# Reading a nanobody's grip on a lupin knottin

The target is a knottin from Lupinus (lupin), annotated as scorpion toxin-like; the stretch shown may be one domain of a longer protein. Knottins are small folds held together by disulfide bonds.

Target sequence: MAEAFVKKMTLFIVVTLLVWKIQPAECNALNYPLSPCSQPDCMDNCKRILRELYIIGFCANISSCICIYI

The binder is a nanobody, a single antibody domain that usually grips with three loops, CDR1, CDR2 and CDR3.

Starting design: QVQLQESGGGLVQPGGSLTLSCAASGYTEPPIFMGWFRQAPGKENEGVAAILTNDGITTYADSVKGRFTISRDNAKDTVYLRMNSLKPEDTAIYYCASLHYDYGTRKYYIYWGQGTQVTVSS

Computed backbone of the complex, before any changes:
């Protein structure tokens, strides 16, 4: 009981610390064609598409809006 | 690797001002953006402000436009959020974030700071 509990708690602590130490979070990216791409338009489209998952939108070039979400 | 350290949070009266700082280190390629997110009790994370490093274009949540200003000091890898005309609704933990593209994995990664508390209360 005590040894098994200590081993389980030790593993839980180690796993928890590893998860806490694991940065960065990998993000998902959506390429949204937008020509011409402006930052306000890119952001607005990314927010509309992704809603609560939205992190940010940015223009990769004049014709491509990248939407970042988790 | 990448580390973000926030500072400048605190308790202020409604109508007051605060400036948050976020110092970044540990990267070899510049981030795509640096910015601020916040989480109020019982609410989801909300993007507050971001600055794109390529062209310096800034973006703001509608709820903070005209009151908050994000800026970046390229020489010190630091971004600032100047918050004016603070309201109780601005009470939250504020997190610095940076977005990076890793050419080796061809993926986007977001790094977070530990958060700094901002409380706006009488």
């Amino acid at each position: 009981m005590a040894e098994a509990f200590v081993k389980k708690m030790t593993l839980f602590i180690v796993v928890t610390l590893l998860v806490w130490k694991i940065q960065p979070a990998e993000c998902n990216a959506l390429n949204y064609p937008l020509s011409p791409c402006s930052q306000p338009d890119c952001m607005d489209n990314c927010k509309r598409i992704l809603r609560e998952l939205y992190i940010i939108g940015f223009c990769a070039n004049i014709s491509s809006c990248i939407c970042i979400y988790i | 690797q990448v580390q973000l350290q926030e500072s400048g949070g605190g308790l202020v009266q409604p109508g007051g001002s605060l400036t948050l700082s976020c110092a970044a280190s540990g990267y070899t390629e510049p981030p795509i953006f640096m910015g601020w997110f916040r989480q109020a009790p019982g609410k989801e994370n909300e993007g507050v402000a971001a600055i794109l490093t390529n062209d310096g274009i800034t973006t703001y949540a509608d709820s903070v436009k005209g009151r908050f200003t994000i800026s970046r000091d390229n020489a010190k890898d630091t971004v600032y959020l100047r918050m004016n005309s603070l309201k109780p609704e601005d009470t939250a933990i504020y997190y610095c974030a940076s977005l990076h593209y890793d050419y080796g994995t061809r993926k986007y990664y977001i790094y977070w700071g530990q958060g700094t508390q901002v409380t706006v209360s009488s």

Residues are counted straight along each chain, not by an antibody numbering scheme.

The site on the target has three parts: a loop from Ile22 to Cys27, a greasy strand surface including Ala29, Ile56, Phe58 and Ile68, and a helix face with Gln39, Pro40, Met43 and Lys47. In the starting design, CDR3 lies along the loop and strands, CDR2 faces the helix, and CDR1 reaches Ile56 and Phe58.

Nothing here is measured: structures and outcomes alike are computed, each edit's effect being inferred from how a structure prediction model rates the interface. Each mutant is compared with the reference, the best design so far, which at first is the starting design.

## Asp55→Arg

Assess whether Asp55→Arg damages binding to the target. Asp55 sits in CDR2 and makes no steady contact with the target in the reference.

Prediction: it doesn't; binding is about the same, and the reference stays. Arg55 finds no steady contact either. Reversing the charge probably matters little here because the side chain is not engaged.

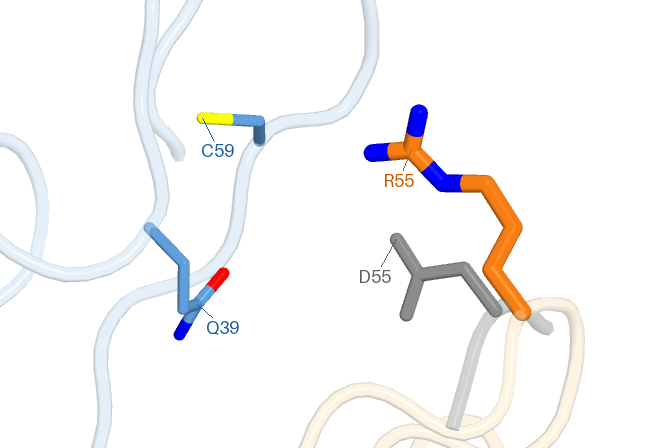
Close-up of Asp55→Arg, old side chain gray and new one orange, with the target's Gln39 and Cys59 in blue. Only one of the repeated predictions is pictured each time, with dashes for its possible hydrogen bonds; a bond that most other predictions lack is treated as absent in the text.

## Tyr108→Lys

Is Tyr108→Lys likely to be harmful to binding? Tyr108, in CDR3, packs against the target's Ala29, Phe58 and Ile68, while its backbone hydrogen-bonds with the backbone of Cys27.

Prediction: yes, likely harmful, so the reference stays. The model cannot place this mutant confidently, so its new contacts can't be read. A plausible reason is that a charged lysine suits a greasy patch poorly.

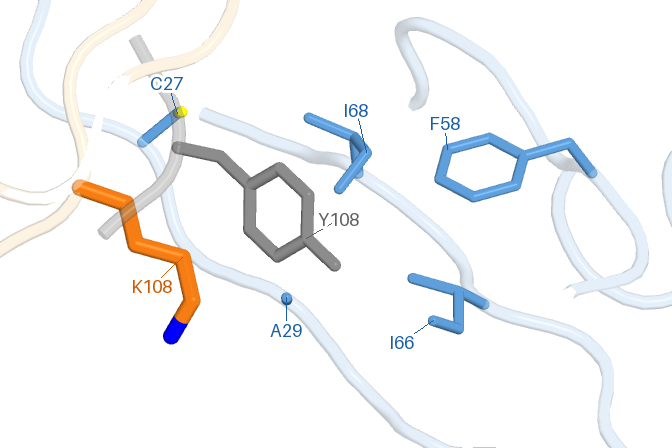
Close-up of Tyr108→Lys with the target's Cys27, Ala29, Phe58, Ile66 and Ile68.

## Ile110→Met

Does Ile110→Met make this a weaker binder of the target? Ile110, in CDR3, packs on the target's Ala25 and Cys27 and shares a backbone-to-backbone hydrogen bond with Ala25.

Prediction: not weaker, just equivalent; the reference stays. Met110 keeps the backbone bond and the Cys27 contact but loses packing on Ala25, while Leu52 of the binder gains Met43. One flexible, greasy side chain seems able to stand in for another.

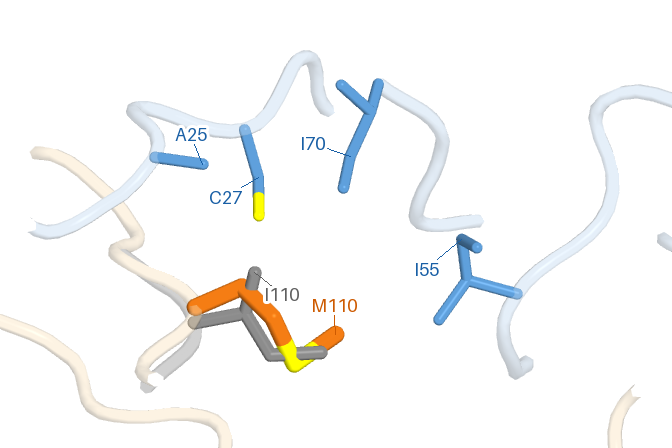
Close-up of Ile110→Met with the target's Ala25, Cys27, Ile55 and Ile70.

## Leu52→Ile / Leu99→Thr / Lys107→Tyr

Describe the change in predicted affinity resulting from Leu52→Ile / Leu99→Thr / Lys107→Tyr. In CDR2, Leu52 touches the target's Gln39 and Phe58. In CDR3, Leu99 touches Ile68, and Lys107 forms a salt bridge with Glu26.

Prediction: affinity falls, and the reference stays. No contacts can be read with confidence for the mutant. Tyrosine cannot replace lysine's positive charge opposite Glu26, which may contribute, but the three edits can't be separated.

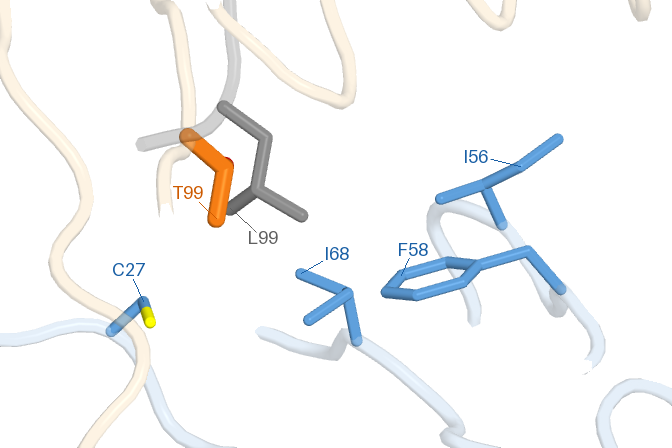
Close-up of Leu99→Thr with the target's Cys27, Ile56, Phe58 and Ile68.

## Phe33→Tyr / Ile57→His / Tyr109→Met

How does Phe33→Tyr / Ile57→His / Tyr109→Met affect how well the binder recognises the target? Phe33 (CDR1) packs on the target's Ile56, Ile57 (CDR2) on Gln39, and Tyr109 (CDR3) on Pro24 and Glu26.

Prediction: recognition looks essentially the same, and the reference stays. Yet contacts grow: Tyr33 adds Ile55, His57 adds Pro40 and Met43, and Met109 adds Ala25. Elsewhere, Leu52 gains Met43 and Asp55 hydrogen-bonds to Gln39. The contacts don't explain why none of this helps.

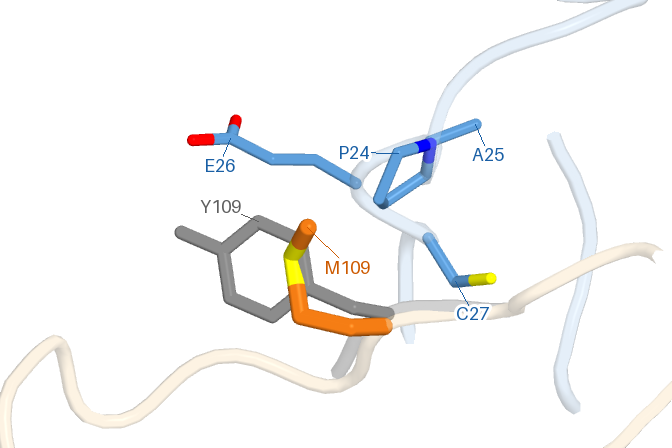
Close-up of Tyr109→Met with the target's Pro24, Ala25, Glu26 and Cys27.

## Thr59→Gly / Tyr108→Glu / Tyr109→Phe

Assess whether Thr59→Gly / Tyr108→Glu / Tyr109→Phe damages binding to the target. Thr59, in CDR2, packs on the target's Met43. Tyr108 covers Ala29, Phe58 and Ile68, and its neighbour Tyr109 rests on Pro24 and Glu26.

Prediction: it does; binding suffers, and the reference stays. The mutant has no reliable pose. Glutamate's negative charge is a likely poor match for the greasy patch, though the other two edits may share the blame.

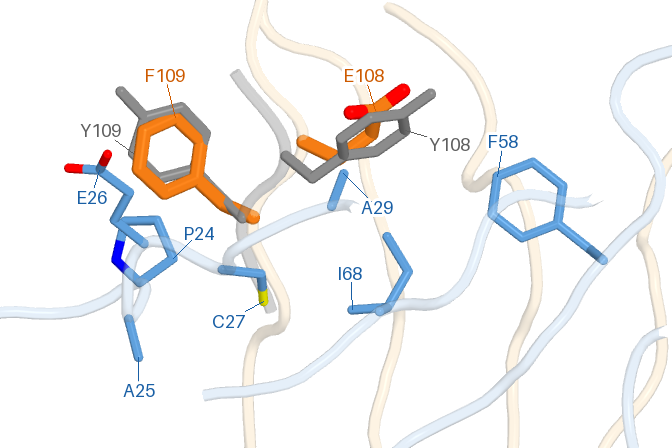
Close-up of Tyr108→Glu / Tyr109→Phe, laid onto the earlier design's pose, with the target's Pro24, Ala25, Glu26, Cys27, Ala29, Phe58 and Ile68.

## Ile32→Trp / Tyr108→Arg

Is Ile32→Trp / Tyr108→Arg likely to be harmful to binding? Ile32, in CDR1, packs on the target's Phe58, which Tyr108 also touches from CDR3.

Prediction: yes, likely harmful; the reference stays. Again the model settles on no dependable placement. Arginine brings a charge to the same greasy patch, a plausible cause, but the bulky tryptophan is not tested separately.

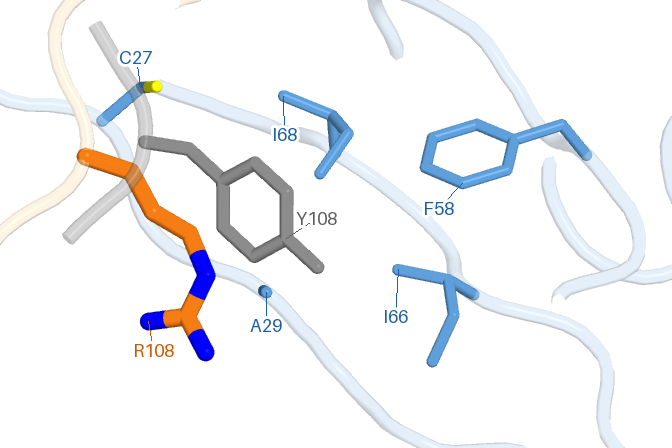
Close-up of Tyr108→Arg with the target's Cys27, Ala29, Phe58, Ile66 and Ile68.

## Phe33→Arg / Ala50→Ser

Does Phe33→Arg / Ala50→Ser make this a weaker binder of the target? Phe33 packs on the target's Ile56, and Ala50, in CDR2, just grazes the same residue.

Prediction: yes, a weaker binder, so the reference stays. The mutant's contacts are too uncertain to read. Both edits bring polarity towards a greasy isoleucine, which may be the problem; their shares are unknown.

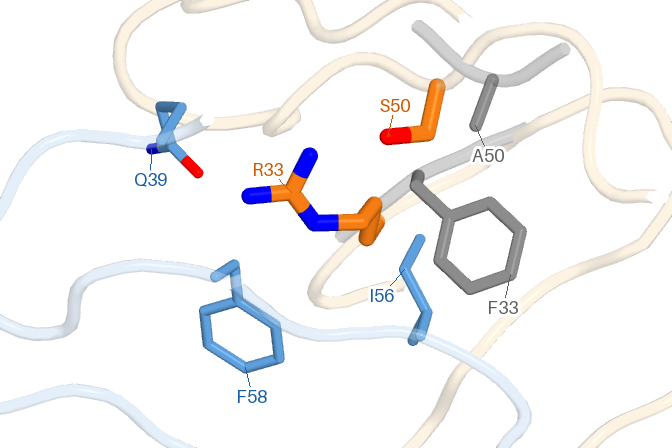
Close-up of Phe33→Arg / Ala50→Ser with the target's Gln39, Ile56 and Phe58.

## Asn54→Gln / Ile110→Leu

Describe the change in predicted affinity resulting from Asn54→Gln / Ile110→Leu. Asn54, in CDR2, has no steady target contact. Ile110 packs on the target's Ala25 and Cys27 and holds its backbone bond with Ala25.

Prediction: affinity rises by a large margin. Both edits are carried forward into a new reference. Leu110 keeps the backbone bond but not the side-chain packing, and Gln54 still touches nothing steadily. Meanwhile Leu52 gains Met43, Asp55 packs on and hydrogen-bonds to Gln39, and Phe37 loses Ile55. The gains near the helix may help, but which edit brings them is unclear.

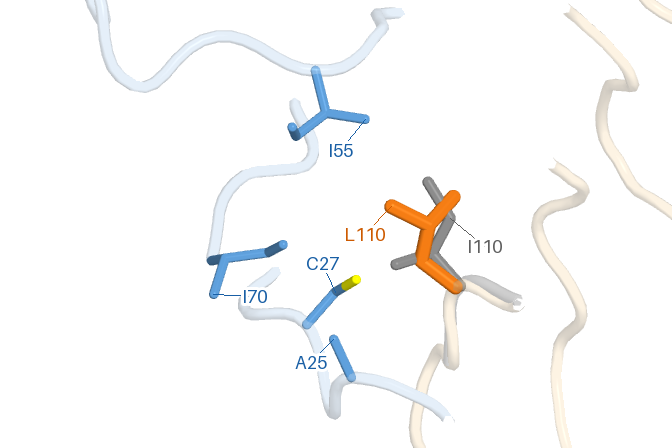
Close-up of Ile110→Leu with the target's Ala25, Cys27, Ile55 and Ile70.

## Phe33→Ala

How does Phe33→Ala affect how well the binder recognises the target? In the new reference, Phe33 packs on the target's Ile55 and Ile56.

Prediction: recognition improves, and Ala33 joins the reference. It does so while giving up steady contact with both isoleucines, so contact counting would mislead here. One possible reading is that the large ring is a tight fit and a small side chain relieves it.

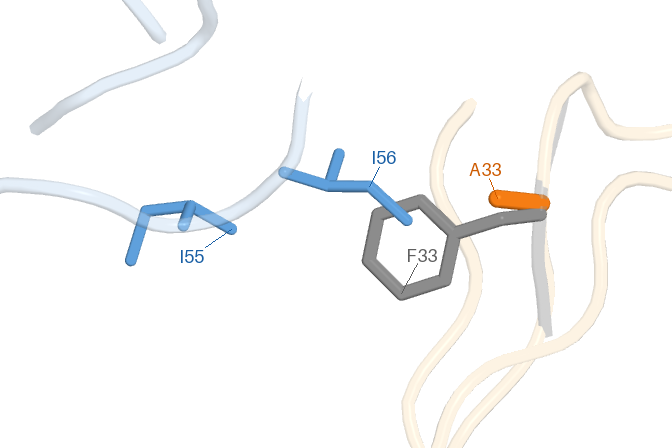
Close-up of Phe33→Ala with the target's Ile55 and Ile56.

## Ile57→Tyr / Tyr103→Asp / Tyr108→Phe

Assess whether Ile57→Tyr / Tyr103→Asp / Tyr108→Phe damages binding to the target. Ile57 packs on the target's Gln39; Tyr103, in CDR3, touches nothing steadily; Tyr108 covers Ala29, Phe58 and Ile68.

Prediction: it doesn't; binding improves, and all three edits are carried forward. Tyr57 now reaches Pro40 and Met43 as well as Gln39. Phe108 keeps the backbone bond with Cys27 and adds Ile66 to its packing, while Asp103 remains without steady contact. Losing a polar hydroxyl in a greasy patch may help, but the edits are not separated.

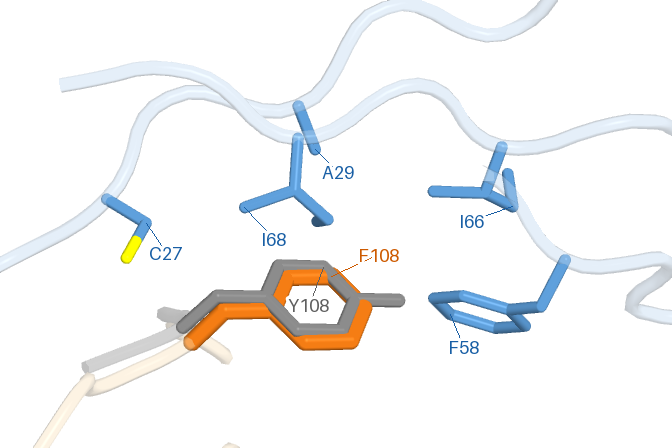
Close-up of Tyr108→Phe with the target's Cys27, Ala29, Phe58, Ile66 and Ile68.

## Leu52→Asn / Asp55→Glu / Leu110→Asp

Is Leu52→Asn / Asp55→Glu / Leu110→Asp likely to be harmful to binding? Leu52 packs on the target's Gln39, Met43 and Phe58. Asp55 packs on and hydrogen-bonds to Gln39, and Leu110 has its backbone bond with Ala25.

Prediction: yes, likely very harmful; the reference stays. No trustworthy pose emerges. Asparagine is a polar replacement for a leucine that meets Met43 and Phe58, a likely part of the loss, though the trial cannot apportion it.

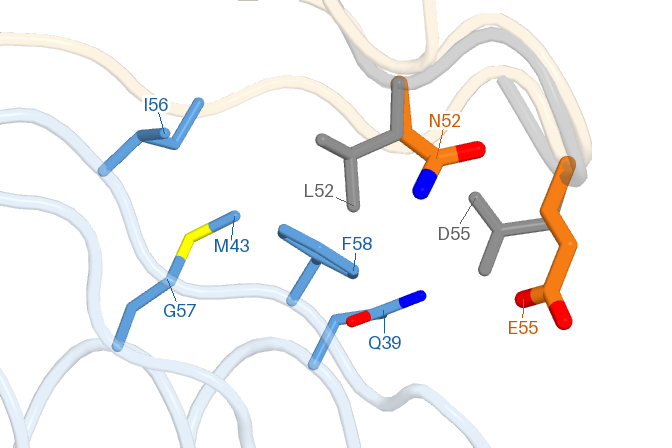
Close-up of Leu52→Asn / Asp55→Glu, laid onto the earlier design's pose, with the target's Gln39, Met43, Ile56, Gly57 and Phe58.

## Ala33→Tyr

Does Ala33→Tyr make this a weaker binder of the target? Ala33 only brushes the target's Ile56.

Prediction: yes, a weaker binder, so alanine stays in the reference. Tyr33 does pack on Ile56, yet this added contact does not pay. That fits the idea that a large ring is a poor fit at this position.

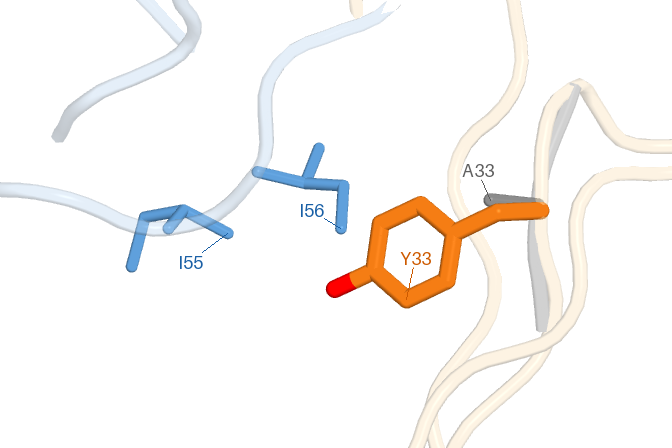
Close-up of Ala33→Tyr with the target's Ile55 and Ile56.

## Tyr57→Trp / Phe108→Ser

Describe the change in predicted affinity resulting from Tyr57→Trp / Phe108→Ser. Tyr57 packs on the target's Gln39, Pro40 and Met43; Phe108 covers Ala29, Phe58, Ile66 and Ile68.

Prediction: affinity falls sharply, and the reference stays. The model offers no firm contacts for the mutant. Serine is small and polar, so it probably cannot fill phenylalanine's role, but the tryptophan's effect remains unknown.

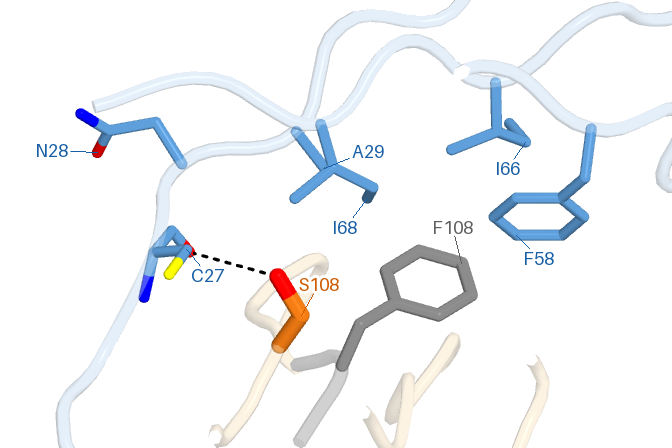
Close-up of Phe108→Ser with the target's Cys27, Asn28, Ala29, Phe58, Ile66 and Ile68.

## Ala50→Trp / Phe108→Val / Tyr109→Trp

How does Ala50→Trp / Phe108→Val / Tyr109→Trp affect how well the binder recognises the target? Ala50 grazes the target's Ile56, Phe108 fills the greasy patch, and Tyr109 packs on Pro24 and Glu26.

Prediction: recognition suffers, and the reference stays. Trp50 packs on Ile55 and Ile56, Trp109 adds Ala25, and the side chain of Gln54 hydrogen-bonds to the backbone of Cys59. Val108 keeps its backbone bond but packs only on Cys27 and Ile68. Valine's smaller, non-aromatic side chain may cover too little, though the edits act together.

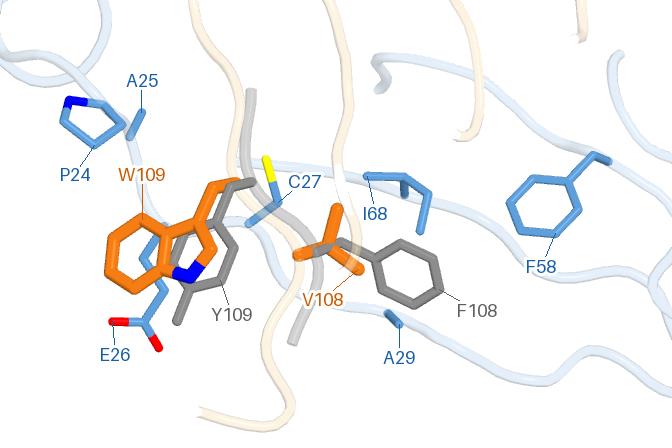
Close-up of Phe108→Val / Tyr109→Trp with the target's Pro24, Ala25, Glu26, Cys27, Ala29, Phe58 and Ile68.

## Tyr57→Ser / Phe108→Tyr / Tyr109→Ile

Assess whether Tyr57→Ser / Phe108→Tyr / Tyr109→Ile damages binding to the target. Tyr57 spans the target's Gln39, Pro40 and Met43, Phe108 covers the greasy patch, and Tyr109 meets Pro24 and Glu26.

Prediction: it does; binding suffers badly, and the reference stays. Ser57 keeps only Gln39, Tyr108 loses Ile66, and Ile109 holds both its contacts. Nearby, Asp55 loses its hydrogen bond to Gln39, and Thr59 swaps Met43 for a hydrogen bond to the target's Tyr54. The backbone of Tyr60 bonds to the target's Lys47, but the binder's Lys65 now sits near that like-charged residue. Serine's small size may explain part of the loss at the helix.

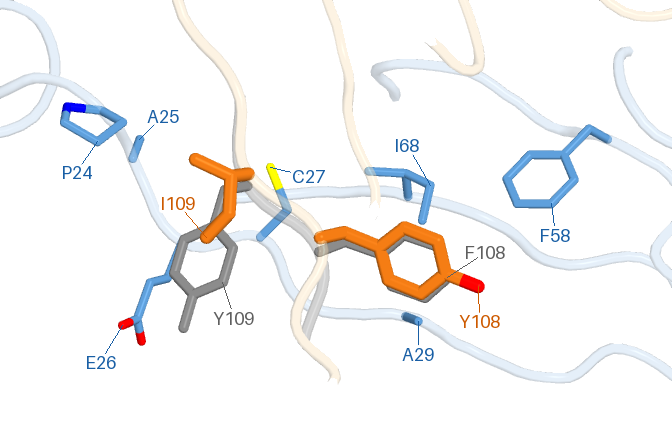
Close-up of Phe108→Tyr / Tyr109→Ile with the target's Pro24, Ala25, Glu26, Cys27, Ala29, Phe58 and Ile68.

## Ala50→Val / Asp55→Glu

Is Ala50→Val / Asp55→Glu likely to be harmful to binding? Ala50 grazes the target's Ile56, and Asp55 both packs on and hydrogen-bonds to Gln39.

Prediction: yes, likely harmful; the reference stays. Val50 now packs on Ile56, while Glu55 keeps the hydrogen bond but loses the packing. Charge is unchanged, so size is the likelier issue, at one position or both.

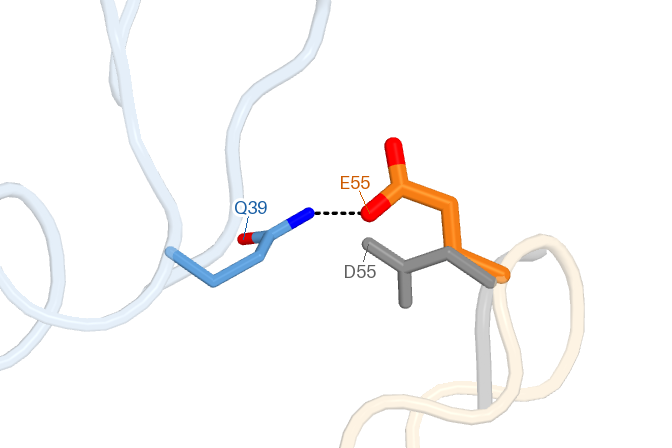
Close-up of Asp55→Glu with the target's Gln39.

## The best design

The best design is the reference formed by Ile57→Tyr / Tyr103→Asp / Tyr108→Phe on top of the earlier Asn54→Gln / Ile110→Leu and Phe33→Ala. It is predicted to bind far better than the starting design.

Final design: QVQLQESGGGLVQPGGSLTLSCAASGYTEPPIAMGWFRQAPGKENEGVAAILTQDGYTTYADSVKGRFTISRDNAKDTVYLRMNSLKPEDTAIYYCASLHYDDGTRKFYLYWGQGTQVTVSS

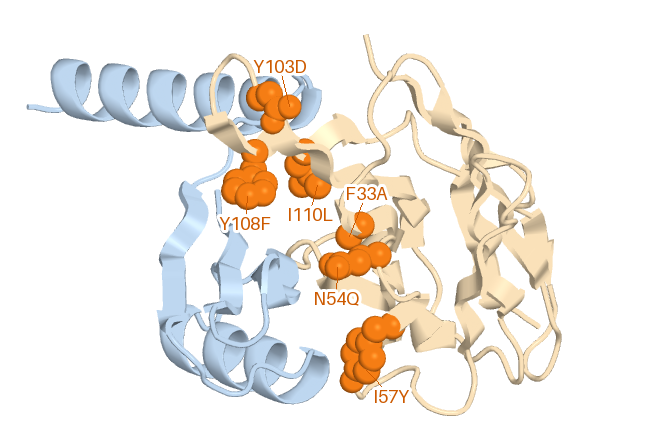
The whole final complex, target pale blue and binder pale orange, with the side chains that differ from the start as orange spheres.

## What this target wants from a binder

The predictions favor a greasy, aromatic residue at position 108, set against the target's Ala29, Phe58, Ile66 and Ile68. Phenylalanine appears in the best design and tyrosine in the start. Lysine alone is predicted to hurt, and mutants carrying glutamate, arginine, serine or valine there also fare worse, though alongside other edits.

Against the helix, they favor a broad side chain at 57, where tyrosine reaches Gln39, Pro40 and Met43, with Leu52 and Asp55 beside it. Bigger is not simply better, since a mutant with Trp57 does badly, but Phe108 changes there too. Asp55 tolerates arginine in the starting design, where it is idle; after it engages Gln39, both mutants with glutamate lose, each with other edits.

Near Ile56, small is favored: alanine at 33 beats phenylalanine and tyrosine, and every mutant that replaces Ala50 does worse, never in isolation. Along the loop, Leu110 supports a backbone bond with Ala25, Tyr109 packs on Pro24 and Glu26, and Lys107 pairs its positive charge with Glu26.

So the advice is to match grease with grease and charge with opposite charge, keep bulk away from 33 and probably 50, and not mistake extra contacts for better predicted binding.